# Side-chain replacements in a nanobody against a bacterial Rieske protein

The target is a bacterial Rieske 2Fe-2S domain-containing protein, from a family of iron-sulfur proteins that transfer electrons. The sequence used may represent a single domain.

Target sequence: MTTSTKNSFVEVCSTEDLWEGEMECFDVGQHEVLVLNVNGEFQAFDSICPHQSVSLAEGGFEGKTLTCRAHQWSFDACTGKSINPAGQTLRRFPIRIADGKVWVAEHAEEI

Starting nanobody (VHH): QVQLVESGGGLVQPGRSLRLSCAASGYTGIFAIMAWYRQAPGKQRELVASIYRSGRTYYADSVKGRFTISRDNGKNTVYLQMNSLKPEDTAVYYCNVRSKRYWGQGTQVTVSS

This is the structural model for those sequences.
Amino acid sequence: MTTSTKNSFVEVCSTEDLWEGEMECFDVGQHEVLVLNVNGEFQAFDSICPHQSVSLAEGGFEGKTLTCRAHQWSFDACTGKSINPAGQTLRRFPIRIADGKVWVAEHAEEI
Amino acid sequence: QVQLVESGGGLVQPGRSLRLSCAASGYTGIFAIMAWYRQAPGKQRELVASIYRSGRTYYADSVKGRFTISRDNGKNTVYLQMNSLKPEDTAVYYCNVRSKRYWGQGTQVTVSS
Repeated sequence: MTTSTKNSFVEVCSTEDLWEGEMECFDVGQHEVLVLNVNGEFQAFDSICPHQSVSLAEGGFEGKTLTCRAHQWSFDACTGKSINPAGQTLRRFPIRIADGKVWVAEHAEEI
Repeated sequence: QVQLVESGGGLVQPGRSLRLSCAASGYTGIFAIMAWYRQAPGKQRELVASIYRSGRTYYADSVKGRFTISRDNGKNTVYLQMNSLKPEDTAVYYCNVRSKRYWGQGTQVTVSS
């Protein structure tokens, strides 16, 4: 049985380390993962903007909007779906909150 | 935008100590994570230590027990106390914030008799 049970979680920070409206990149397994606190809910996405292979950590994050610095592509920070231009979705990493800690899976969710 | 300036590097004999400092400017908040990396000639840049806003720390195995990372959130400054220095610690040391995104210019540490 080749299974998804090998998706190990890595502790990246405490919930107090990343305040609402903040984002930060972490090395998680073989990936650089962007973790955001969106209105009190933590989200984790691939840090690389699909447009120009630029790190999304270099861009903007205000309210629910994540903006890439390169060509001002924007994404819904709750869902990872691109807003302008539409049609792209950031790869999401499973995230777990336990005992005041933020944990991120080493492998992205399957599409 | 964000600027990082390292200081405190130098030439020292084995067994001695140095204290590195990195001051961040151009950011009004408190960085979640601040880190020190190093790069020796012919080698890839490697993480040495990191420290979270909460004070939680991580150290590479090669420096555990000898190096101490600390930060002053009021000054947006991170420090690396390097004790019991070895020739193998010779490298350019880089301050980093936002996980490999913003880097300082580096400060040379040379440990040689």

The site comprises strand residues Val12 to Ser14, Glu22 to Asp27 and Glu32, helical residues Asp17, Ala57 and Glu58, and loop residues Leu18, Trp19 and Ser55. Both chains are numbered sequentially, without an antibody numbering scheme.

Structures and outcomes are all computed rather than measured, with each effect inferred by comparing predicted interfaces. Each mutant is compared with the parent, meaning the best design up to that point.

## S99H

S99H, in CDR3, gives a better predicted binder. The starting nanobody cannot be placed reliably on the target, so Ser99 has no assignable contacts. His99 lies against target Cys25, Phe26, Asp27 and Glu32 and forms a hydrogen bond with Asp27. An imidazole ring offers both a flat surface and polar nitrogens, which plausibly suits a strand that mixes aromatic and acidic residues. This mutant becomes the parent.

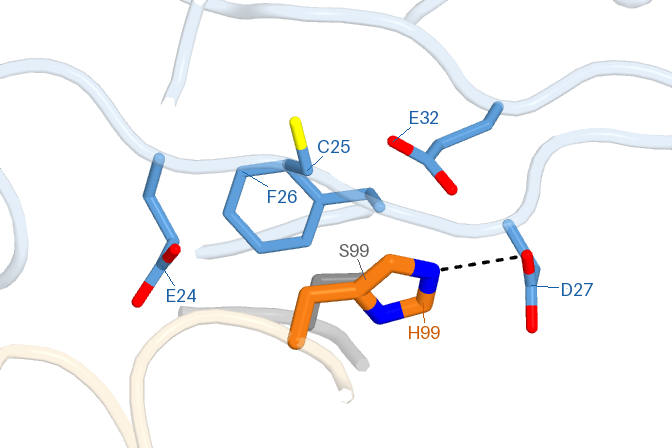
S99H near target Glu24, Cys25, Phe26, Asp27 and Glu32, with the old side chain gray, the new one orange and target residues blue. Here and below, any dashes link polar atoms that lie close in one sampled model; only those that persist from model to model count as bonds in the text.

## S54T

With S54T in CDR2, the modelled interaction is essentially unchanged. Ser54 makes side-chain and backbone hydrogen bonds to target Asp17. Thr54 retains these and also rests against Glu16 and Asp17. Elsewhere, binder Arg53 gains packing with Asp17, while His99 loses its packing with target Phe26. The conserved hydroxyl probably explains the tolerance, and the parent keeps serine.

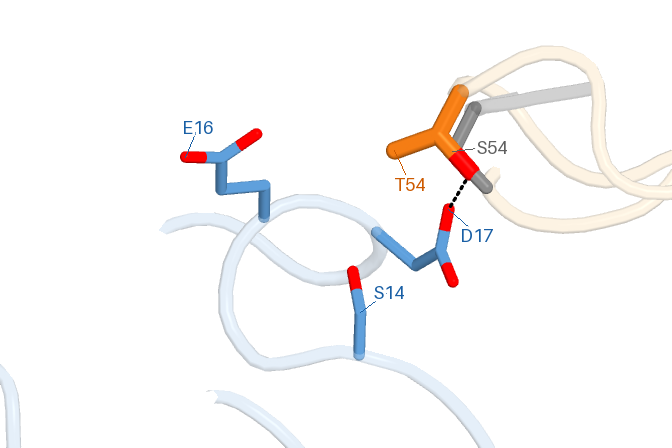
S54T beside target Ser14, Glu16 and Asp17.

## Y58N

The CDR2 mutant Y58N ranks about level with the parent. Neither Tyr58 nor Asn58 makes a persistent contact with the target, so exchanging the ring for a small amide appears to matter little. The replacement is not retained.

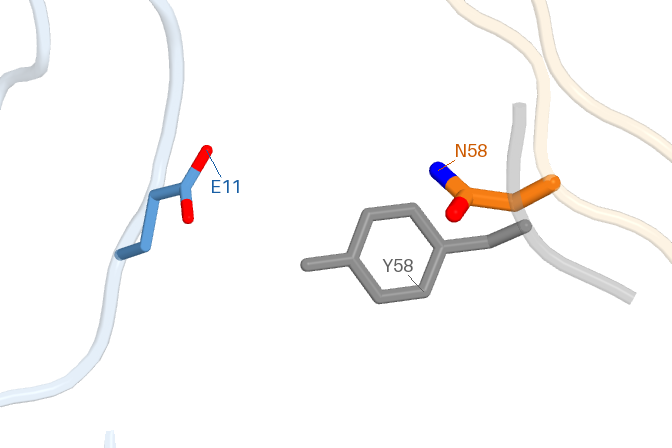
Y58N shown with target Glu11.

## I33S

I33S, in CDR1, is a predicted loss. Ile33 sits against the ring of target Phe26, whereas the serine mutant has no dependable placement. A small polar side chain probably cannot supply the hydrophobic surface that this aromatic partner favors. Ile33 stays.

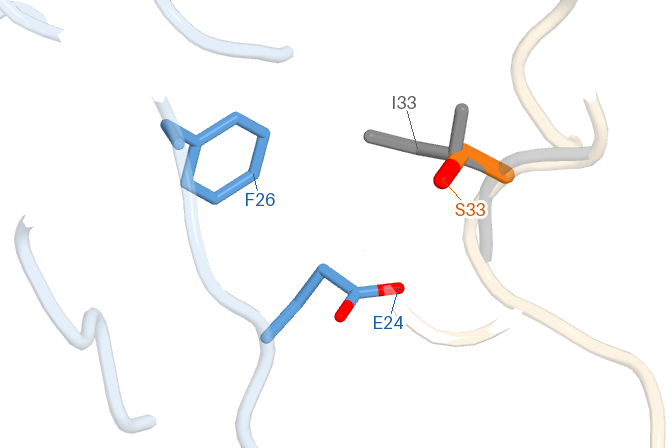
I33S laid onto the parent's pose, with target Glu24 and Phe26.

## R98N

The CDR3 replacement R98N is predicted to bind more weakly. Arg98 forms a salt bridge with target Glu24 and a hydrogen bond to the backbone of Ala57, but Asn98 only grazes these residues. Asparagine can donate hydrogen bonds, yet it seems to lack the reach and charge needed here. The parent is kept.

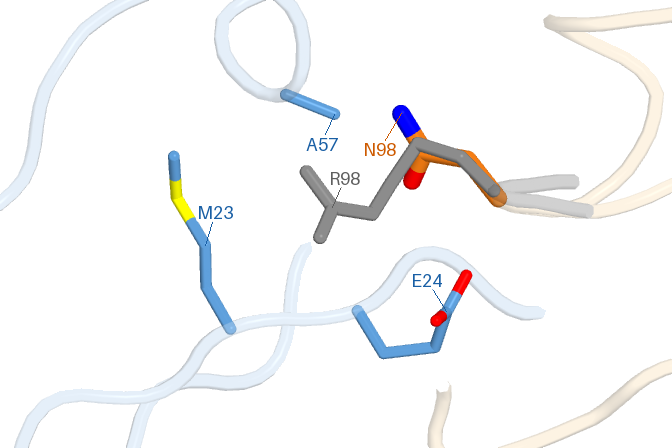
R98N near target Met23, Glu24 and Ala57.

## Y52I

Y52I, in CDR2, makes a far poorer predicted binder. Tyr52 lies against target Cys13 and Asp17 and hydrogen bonds to the backbone of Val12. With isoleucine, the nanobody no longer has a well-defined position. Both the ring and the hydroxyl are removed, so this mutant alone cannot separate their roles, but a branched aliphatic group is evidently a poor substitute. It is discarded.

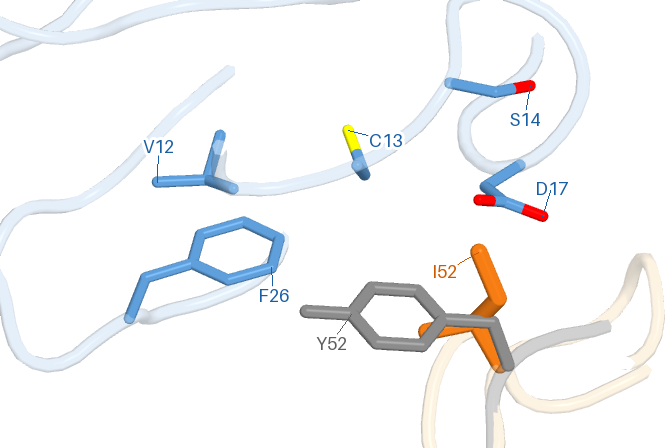
Y52I laid onto the parent's pose, with target Val12, Cys13, Ser14, Asp17 and Phe26.

## S54K

The modelled interaction gets much weaker with S54K. The parent's Ser54 hydrogen bonds to target Asp17, while the lysine mutant yields no trustworthy arrangement. A positive charge might seem suited to nearby Glu16 and Asp17, but the tolerance of threonine suggests that this CDR2 position needs a compact hydroxyl-bearing residue. Ser54 remains.

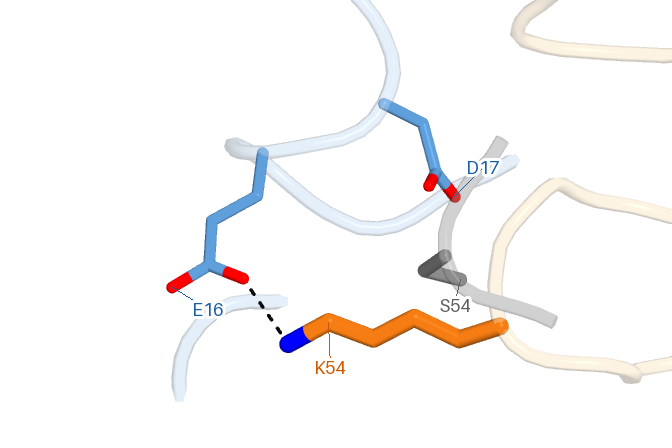
S54K beside target Glu16 and Asp17.

## I33V

I33V produces no appreciable predicted change. Where Ile33 makes solid contact with target Phe26, the shorter Val33 only brushes Phe26 and Glu24. Given the loss with serine, a branched hydrophobic side chain in this part of CDR1 seems more important than its exact length. The parent retains isoleucine.

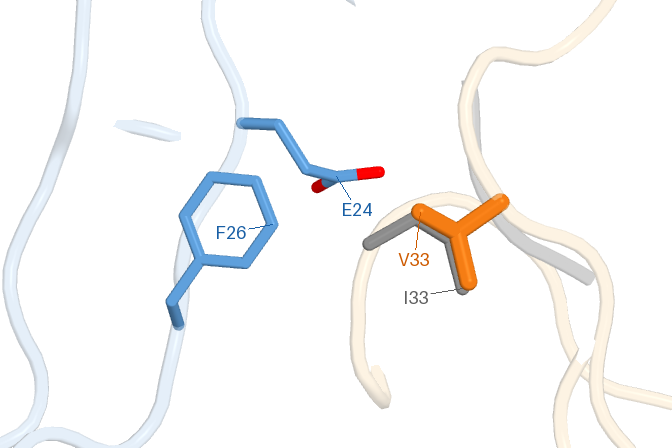
I33V near target Glu24 and Phe26.

## R53S

R53S, in CDR2, ranks far lower than the parent. Arg53 hydrogen bonds to the backbone of target Asp17, rests on Trp19 and forms a salt bridge with Glu22. The serine mutant cannot be positioned with confidence. Arginine combines a long packing surface with a charged hydrogen-bond donor, and serine is probably too short to span these partners. The mutant is set aside.

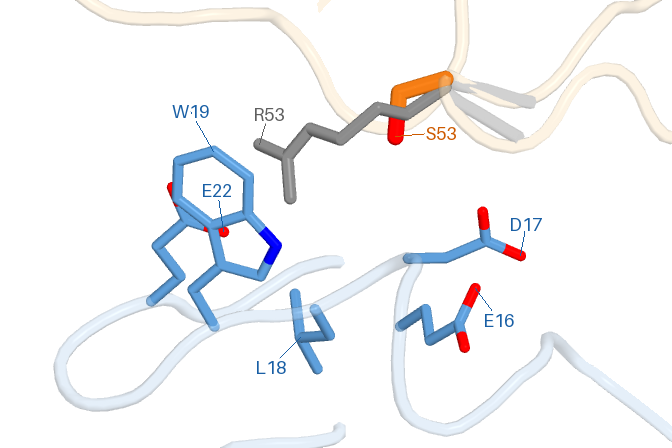
R53S laid onto the parent's pose, with target Glu16, Asp17, Leu18, Trp19 and Glu22.

## R98Y

R98Y is a poorer predicted binder. Arg98 links CDR3 to target Glu24 and the Ala57 backbone, and with tyrosine in its place the binding geometry becomes uncertain. Since a small amide and a large aromatic both fall short, the position probably favors a long, flexible, positively charged side chain over bulk alone. Arg98 is kept.

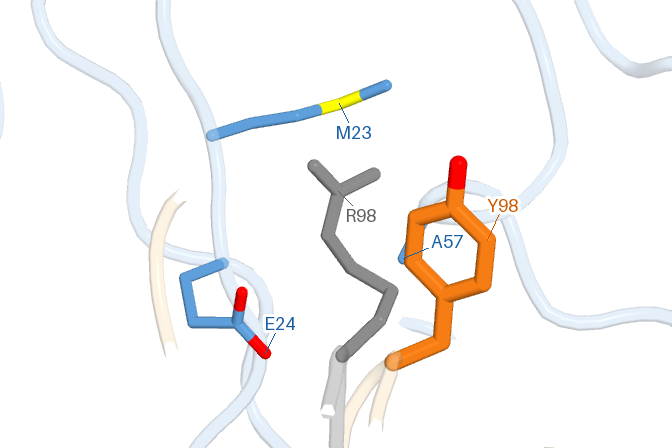
R98Y near target Met23, Glu24 and Ala57.

## S54R

A large predicted loss follows S54R. In place of the hydrogen bonding between Ser54 and target Asp17, there is no reliable model of the complex. Arginine thus behaves like lysine, supporting the inference that a long basic side chain cannot stand in for a short hydroxyl here, despite the acidic surroundings. The parent is unchanged.

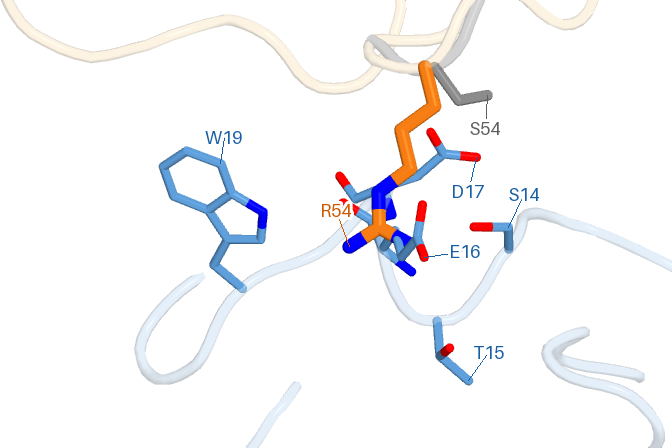
S54R laid onto the parent's pose, with target Ser14, Thr15, Glu16, Asp17 and Trp19.

## A32I

The CDR1 mutant A32I is predicted to bind more tightly. Ala32 has only marginal contact with target Asp17, Leu18 and Glu24, whereas Ile32 settles against Glu22. The larger side chain probably fills space that alanine leaves open, and even a glutamate offers methylene groups for nonpolar packing. This mutant, which also carries S99H, becomes the parent.

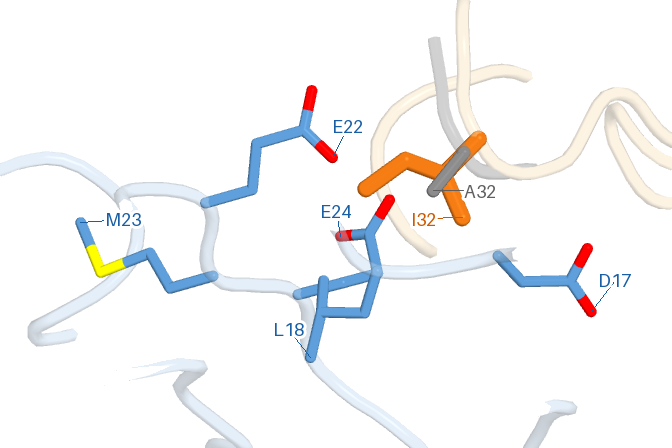
A32I among target Asp17, Leu18, Glu22, Met23 and Glu24.

## R53P

R53P is predicted to bind much more weakly. Arg53 again engages target Trp19, Glu22 and the Asp17 backbone in the parent, but the proline mutant finds no convincing placement. Proline may distort CDR2, although the similar result with serine suggests that losing the arginine side chain is explanation enough. Arg53 stays.

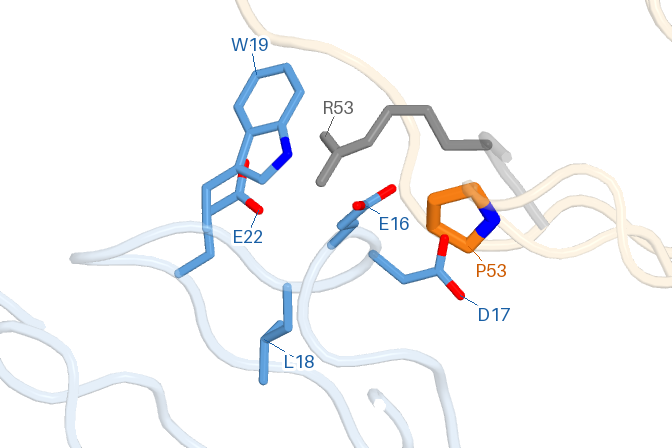
R53P laid onto the parent's pose, with target Glu16, Asp17, Leu18, Trp19 and Glu22.

## R56E

R56E, a charge reversal in CDR2, leaves the ranking about the same. Arg56 forms a salt bridge with target Glu11 and lies against Cys13. Glu56 sits close to the like charges of Glu11 and Asp17 but pairs with target Lys101. The new salt bridge may offset the repulsion and lost contacts. The replacement is not carried forward.

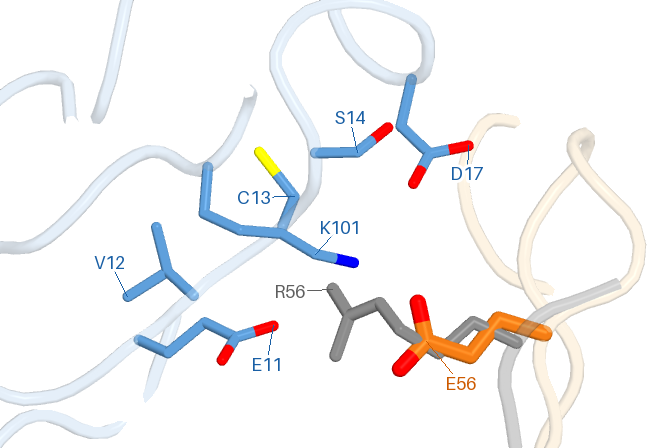
R56E with target Glu11, Val12, Cys13, Ser14, Asp17 and Lys101.

## Y52F

Y52F yields a predicted gain. In the parent, Tyr52 contacts target Val12, Cys13 and Asp17, with a hydrogen bond to the Val12 backbone. Phe52 gives up Val12, keeps Cys13 and Asp17, and adds packing with Phe26. Binder His99 also gains a hydrogen bond to the backbone of target Cys25. Taken with the isoleucine result, this suggests that the aromatic ring is what matters and the hydroxyl is dispensable. The mutant becomes the parent.

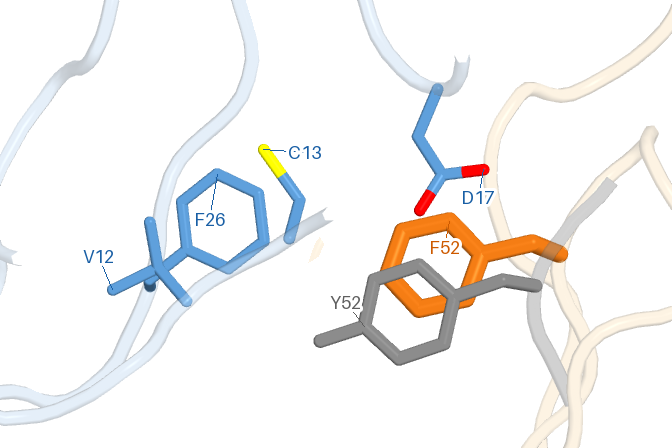
Y52F near target Val12, Cys13, Asp17 and Phe26.

## I32R

With I32R, the modelled interaction gets weaker. Arg32 retains the contact that Ile32 makes with target Glu22, and adds salt bridges to Glu22 and Glu24 and a hydrogen bond to the Met23 backbone. Meanwhile, binder Arg53 loses its hydrogen bond to the target Asp17 backbone. The added contacts do not explain the loss, though the new arginine may compete with Arg53, which also pairs with Glu22. Ile32 is retained.

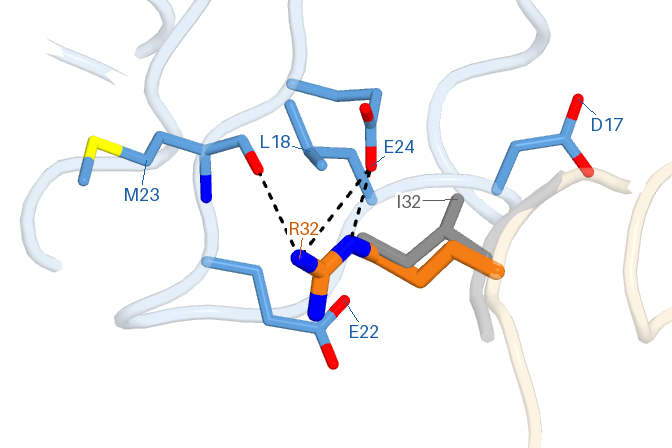
I32R among target Asp17, Leu18, Glu22, Met23 and Glu24.

## Final design

The best design combines S99H, A32I and Y52F. It ranks far higher than the starting nanobody, and its interface is predicted with moderate confidence.

Final sequence: QVQLVESGGGLVQPGRSLRLSCAASGYTGIFIIMAWYRQAPGKQRELVASIFRSGRTYYADSVKGRFTISRDNGKNTVYLQMNSLKPEDTAVYYCNVRHKRYWGQGTQVTVSS

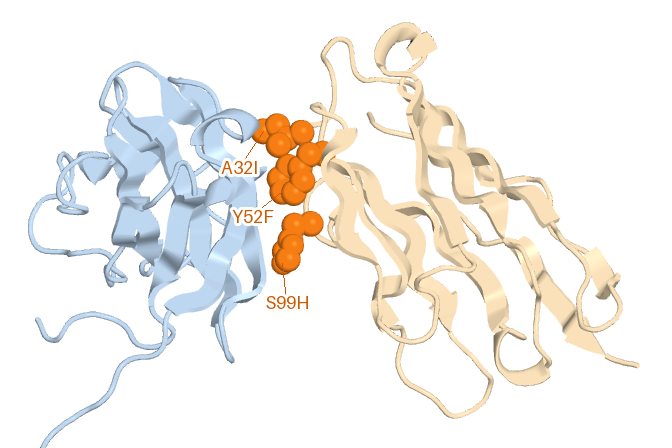
The whole final complex, with the target pale blue, the binder pale orange and side chains that differ from the start as orange spheres.

## What the predictions favor at this site

The predictions favor nonpolar and aromatic contact around target Phe26, flanked by well-placed partners for the site's acidic residues. Binder position 52 prefers an aromatic ring against Cys13, Asp17 and Phe26, with phenylalanine ahead of tyrosine. Position 33 needs a hydrophobic residue such as isoleucine or valine, and position 32 does best with isoleucine against Glu22. Histidine at 99 supplies both packing and hydrogen bonds along the strand from Cys25 to Asp27.

Among the polar positions, 53 favors arginine to span target Asp17, Trp19 and Glu22, and 54 favors serine or threonine facing Asp17. Arginine is also preferred at 98, although in the final model it keeps the Ala57 backbone hydrogen bond without the Glu24 salt bridge. Binder Lys100 pairs with target Asp27, and binder Arg101 engages Glu32, Ser55 and Glu58, but neither is tested by replacement. Positions 56 and 58 tolerate the changes tried, even though Arg56 pairs with Asp17 in the final model.

The predictions argue against replacing Arg53 or Arg98, removing the ring at 52, or placing a small polar residue at 33. They also disfavor adding positive charge simply because the target is acidic: lysine or arginine at 54 brings a large predicted loss, and arginine at 32 ranks lower despite its new salt bridges.